# Mutating a nanobody against a Streptomyces recombinase domain protein

The target is a resolvase/invertase-type recombinase catalytic domain-containing protein from Streptomyces.

Target sequence: MTSQSTTRASSTLTDWMDRDNEINRWLRPNVPRVASDRLVQLMKLRREQMERRLEALRVRGRVPRIVLYARTVNGQSPDRSLAAAREFAERMGWQSGDQTFTDCRSLATPEDRYGWLQIKQHVTSGYADGVVALTRAAISPQLDEYETELNWFAGHSGGFIALVHAENVVPQ

Starting nanobody, numbered sequentially along the chain: EVQLVESGGGLVQAGGSLGLSCSASGLTFSTYSMGWYRQAPGKQREFVARIRTDGSTKYADTVKGRFTISRDNAKNTVYLQMNSLKPEDTAVYYCSSLKKGLKEYWGQGTLVTVSS

All structures and outcomes here are computed predictions, and none is a laboratory measurement.

1. Q: What happens when the binder has aspartate in place of Ser33, asparagine in place of both Lys58 and Lys100, and arginine in place of Glu104? A: Computed binding goes down sharply, and the mutant has no reliable pose. In the starting design, Lys58 in CDR2 hydrogen-bonds to the target's Thr109 and forms a salt bridge with its Asp112. Losing that charge may matter, but the mutations cannot be separated.

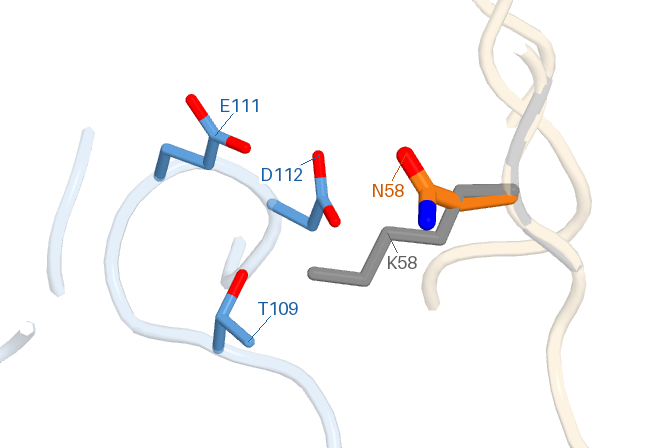
Asparagine in place of Lys58, overlaid on the earlier pose near Thr109, Glu111 and Asp112, with the old side chain gray, the new one orange and target residues blue. In every panel, a dashed line is a polar contact in that particular model; only those that persist from model to model count as bonds in the text.

2. Q: What about phenylalanine in place of Arg52 and valine in place of Lys100? A: The pair is predicted to destabilize the complex severely, leaving its geometry uncertain. Phenylalanine cannot reproduce the salt bridge from CDR2's Arg52 to the target's Glu111, while Lys100 in CDR3 only grazes the target's His156.

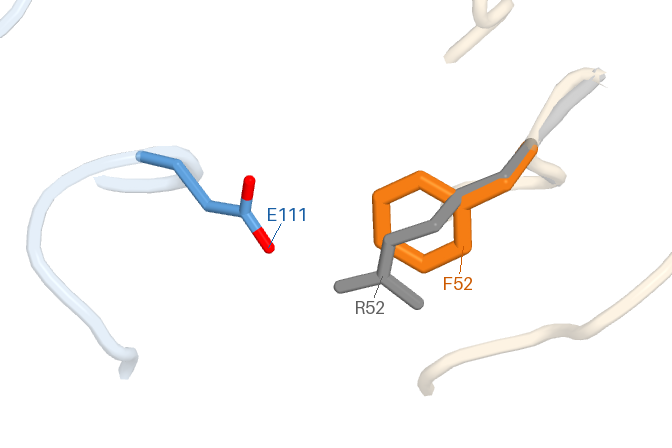
Phenylalanine in place of Arg52, overlaid on the earlier pose beside Glu111.

3. Q: How does the binder fare with leucine in place of both Arg50 and Arg52, isoleucine in place of Leu98 and phenylalanine in place of Leu102? A: Computed binding drops steeply, with no dependable pose. The arginines form salt bridges with the target's Asp112 and Glu111, respectively. Facing those acids with hydrocarbon is a plausible cause, though CDR3 changes too.

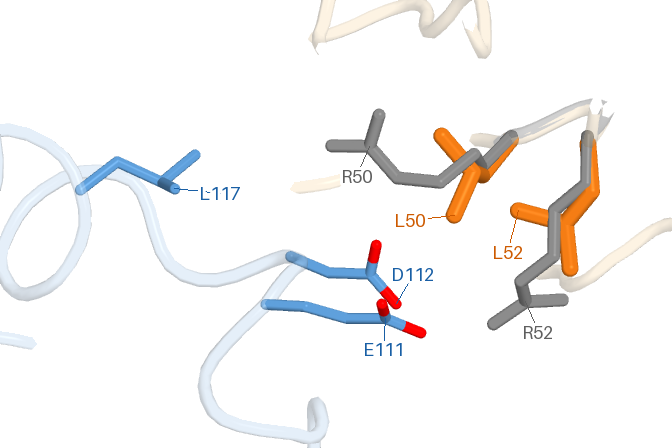
Leucines in place of Arg50 and Arg52, overlaid on the earlier pose with Glu111, Asp112 and Leu117.

4. Q: What does leucine in place of Lys103, in CDR3, do? A: It is predicted to stabilize the complex, and this mutant becomes the running best. The lysine merely brushes the target's Gln121, whereas leucine rests against its Leu117, probably a better match for that hydrophobic helix surface. The binder's Leu102 also gains contact with the target's Lys120, and Arg50 adds a salt bridge to Glu111.

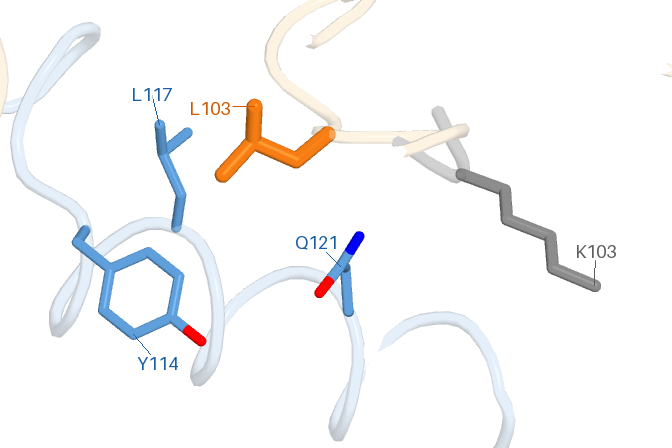
Leucine in place of Lys103 near Tyr114, Leu117 and Gln121, with the old binder overlaid on the new pose.

5. Q: And tryptophan in place of Arg52? A: Computed binding falls far below the running best, and no trustworthy pose emerges. This mutation alone removes a salt bridge to the target's Glu111 and introduces a bulky ring, which likely suits the acidic patch poorly.

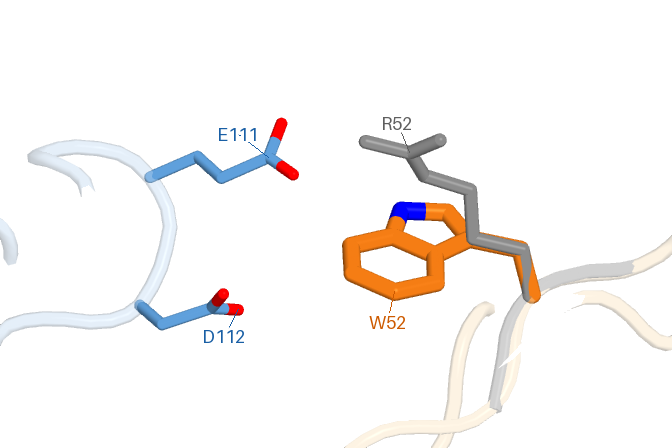
Tryptophan in place of Arg52, overlaid on the earlier pose near Glu111 and Asp112.

6. Q: What follows from arginine in place of Leu102? A: Computed binding goes down. Leucine nestles against the target's Lys120, Thr124 and Trp152, and arginine keeps only Thr124. A long, positive side chain seems ill suited to a partly hydrophobic site beside a lysine.

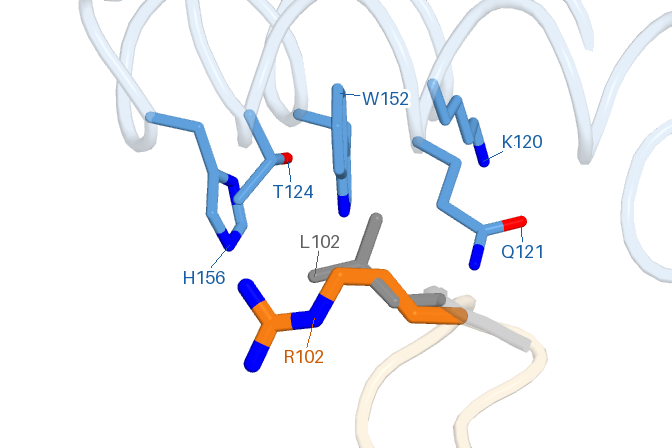
Arginine in place of Leu102 among Lys120, Thr124 and Trp152.

7. Q: What if the binder takes valine in place of Arg50, isoleucine in place of Leu102, phenylalanine in place of Leu103 and glutamine in place of Glu104? A: A large destabilization is predicted. Ile102 keeps the leucine's contacts, and Phe103 reaches the target's Tyr114 as well as Leu117. Val50, however, loses the salt bridges to the target's Glu111 and Asp112. That is the likeliest cost, even though the binder's Arg52 and Lys58 form new bridges to those acids.

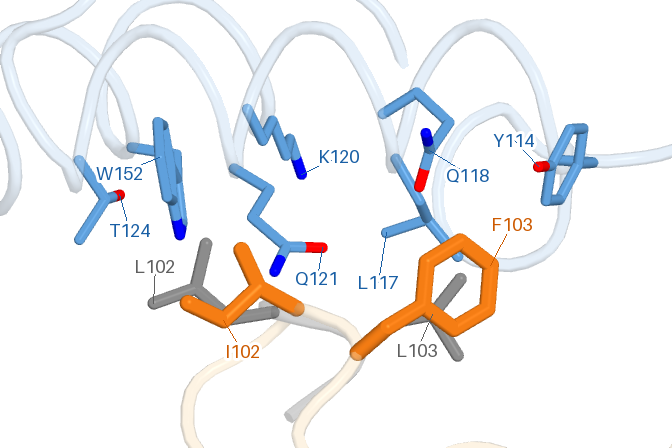
Isoleucine in place of Leu102 and phenylalanine in place of Leu103, with Tyr114, Leu117, Lys120 and Trp152.

8. Q: How about leucine in place of Arg50, glutamate in place of Lys58, and isoleucine in place of both Leu98 and Leu103? A: Computed binding plunges, and the mutant cannot be placed reliably. It gives up Arg50's salt bridges and adds negative charge near the target's Asp112. Reshaping the two side chains that lie against the target's Leu117 may also contribute.

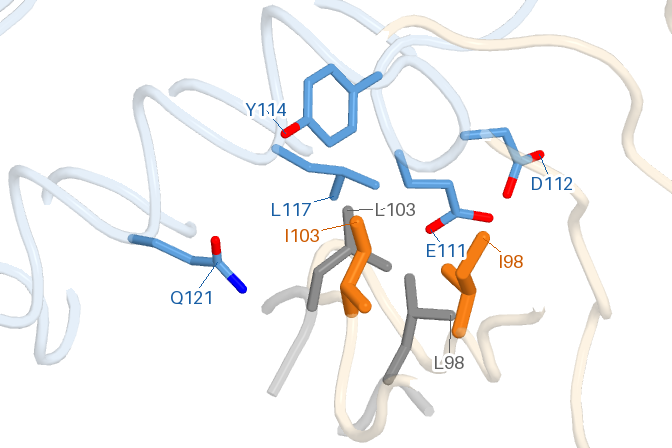
Isoleucines in place of Leu98 and Leu103, with Glu111, Tyr114 and Leu117.

9. Q: What comes of glutamine in place of Arg52 and leucine in place of Glu104? A: Computed binding goes up, and both mutations enter the running best. Gln52 and Arg50 are left without salt bridges to the target's Glu111, but the binder's Lys58 gains one. Leu104 lightly touches the target's Leu117 and Gln121, where glutamate has no lasting contact. Neither mutation can be credited alone, but position 52 apparently tolerates a neutral polar side chain.

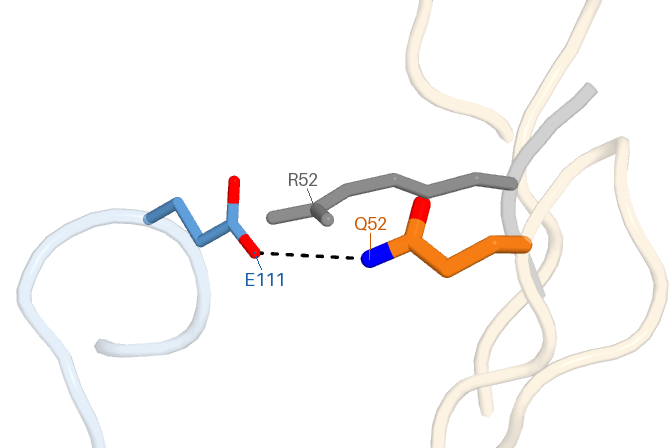
Glutamine in place of Arg52 beside Glu111.

10. Q: What is the effect of asparagine in place of Arg50? A: It is predicted to destabilize the complex greatly. The salt bridge to the target's Asp112 dwindles to a faint contact, and the binder's Lys58 loses its hydrogen bond to Thr109. Polarity alone seems insufficient here, pointing to a need for arginine's charge and reach.

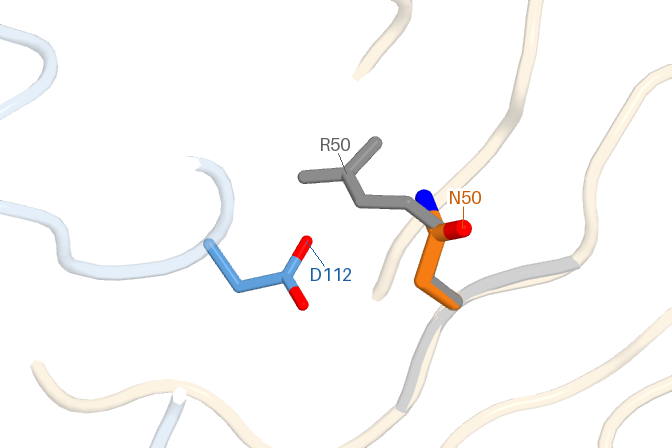
Asparagine in place of Arg50 beside Asp112, with the old binder overlaid on the new pose.

11. Q: What about tyrosine in place of Lys58 and glutamine in place of Leu102? A: Computed binding goes down a long way. Neither new residue holds a stable contact. Position 58 loses its bonds to the target's Thr109, Glu111 and Asp112, while position 102 loses its packing against Lys120, Gln121 and Trp152. Either loss could be responsible.

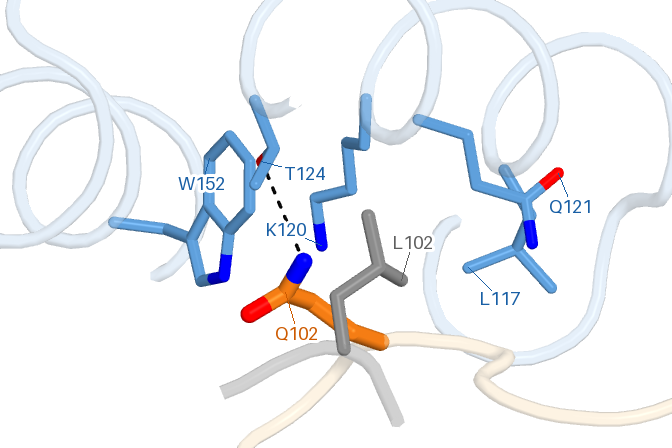
Glutamine in place of Leu102 near Lys120, Gln121 and Trp152.

12. Q: How does the binder respond to tyrosine in place of Arg50, alanine in place of Gly101, phenylalanine in place of Leu102 and histidine in place of Leu104? A: The mutant is predicted to be far less stable in complex, with no convincing pose. Tyrosine cannot supply Arg50's salt bridge to the target's Asp112. That loss could suffice, so the CDR3 mutations are hard to judge.

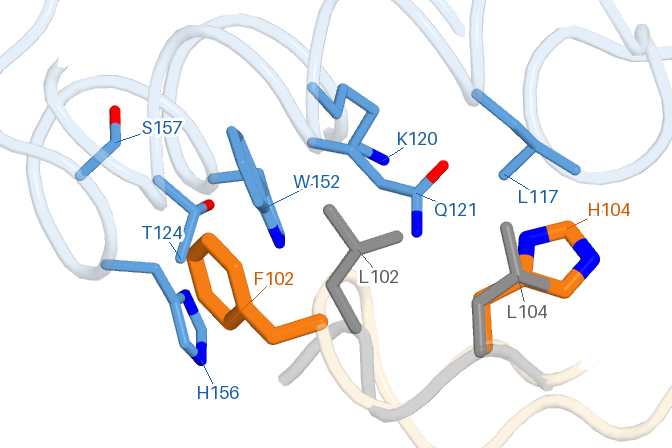
Phenylalanine in place of Leu102 and histidine in place of Leu104, overlaid on the earlier pose with Leu117, Gln121 and Trp152.

13. Q: What does asparagine in place of Lys100 do by itself? A: Computed binding is essentially unchanged, and the running best keeps its lysine. That lysine has no persistent target contact, while Asn100 makes a backbone hydrogen bond to the target's Trp152. Such a bond needs no particular side chain, which may explain the tolerance.

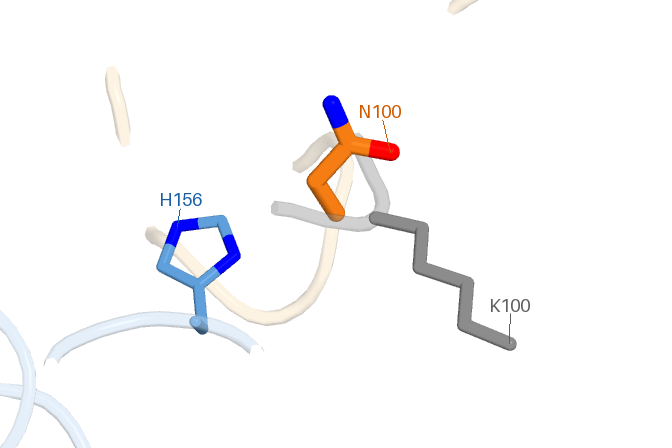
Asparagine in place of Lys100 near His156.

14. Q: What happens with arginine in place of Gln52, asparagine in place of Leu98, serine in place of Gly101 and alanine in place of Leu102? A: The set is predicted to stabilize the complex and becomes the running best. Arg52 and Arg50 regain salt bridges to the target's Glu111 as Lys58 loses its own. Where glycine only skims the target's His156, Ser101 hydrogen-bonds to Lys120, lies against Trp152 and makes a backbone hydrogen bond to Gln121. Ala102 makes only light contacts, perhaps leaving room for the serine, and Asn98 stays peripheral. The gain belongs to the combination.

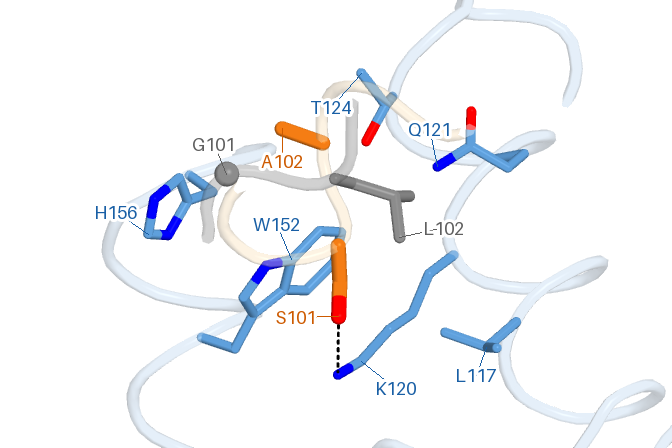
Serine in place of Gly101 and alanine in place of Leu102, with Lys120, Gln121 and Trp152.

15. Q: And leucine in place of Ala102 with asparagine in place of Leu104? A: Computed binding goes down. Leu102 finds no lasting contact, and Asn104 keeps the target's Leu117 but loses Gln121. The binder's Leu103 packs more widely, yet Ser101 loses its hold on the target's Lys120. The best size at position 102 may depend on its neighbors.

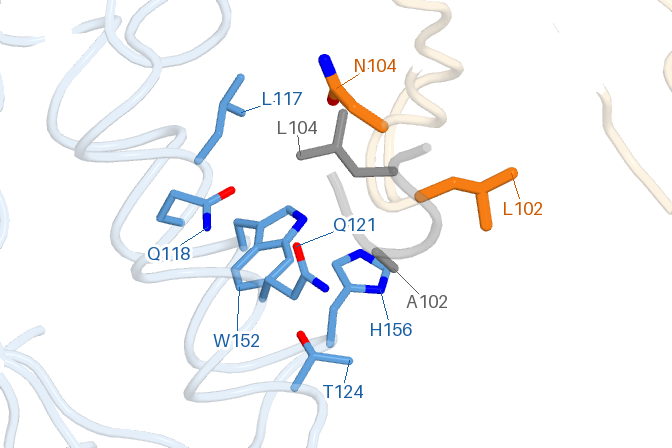
Leucine in place of Ala102 and asparagine in place of Leu104, with Leu117, Gln121 and Trp152.

16. Q: What results from aspartate in place of Asn98 and arginine in place of Ser101? A: Strong destabilization is predicted. Asp98 loses the light contacts with the target's Glu111 and Leu117. Arg101 forms a salt bridge to the target's Glu149, but gives up serine's hydrogen bonds and sits close to the positive Lys120. Repulsion there, or between Asp98 and Glu111, may outweigh the new bridge.

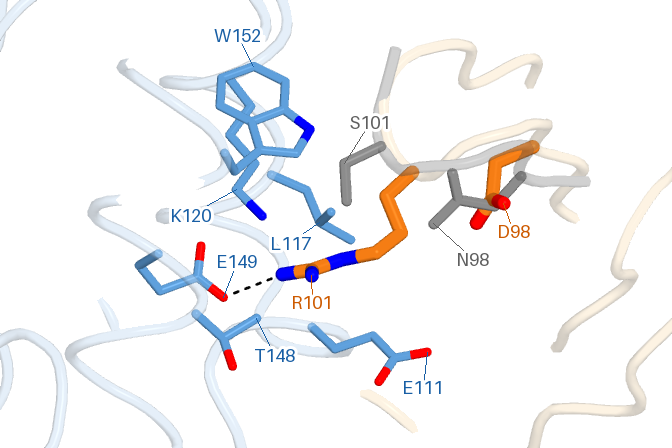
Aspartate in place of Asn98 and arginine in place of Ser101, with Glu111, Lys120 and Glu149.

The best design overall is mutant 14, whose computed binding is far above that of the start. It carries Asn98, Ser101, Ala102, Leu103 and Leu104, all in CDR3.

Final sequence: EVQLVESGGGLVQAGGSLGLSCSASGLTFSTYSMGWYRQAPGKQREFVARIRTDGSTKYADTVKGRFTISRDNAKNTVYLQMNSLKPEDTAVYYCSSNKKSALLYWGQGTLVTVSS

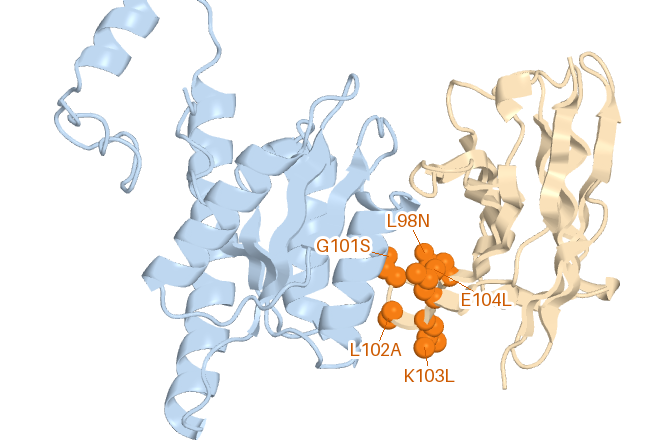
The final complex, with the target pale blue, the binder pale orange and side chains that differ from the start as orange spheres.

For this target, the predictions favor positive charge in CDR2 facing its Glu111 and Asp112. The binder's Arg50 has the strongest support. Position 52 suits arginine and can tolerate glutamine, but every mutant with a hydrophobic residue there fares badly. Lys58 is worth keeping, although it never changes alone.

In CDR3, the predictions favor leucine at 103 and 104, along the target helix bearing Leu117 and Gln121. They also favor a small polar serine at 101 facing the target's Lys120 and Trp152, paired with alanine at 102. Position 100 accepts lysine or asparagine.

The framework, never mutated here, carries the rest of the modelled interface. The binder's Tyr37, Arg45, Phe47 and Trp106 cover the target's Ala108, Asp112 and Tyr114, while Gln44 hydrogen-bonds to its Thr102 and Cys104. The changes to avoid are replacing Arg50, aiming hydrophobic or acidic side chains at the acidic patch, and putting arginine beside the target's Lys120.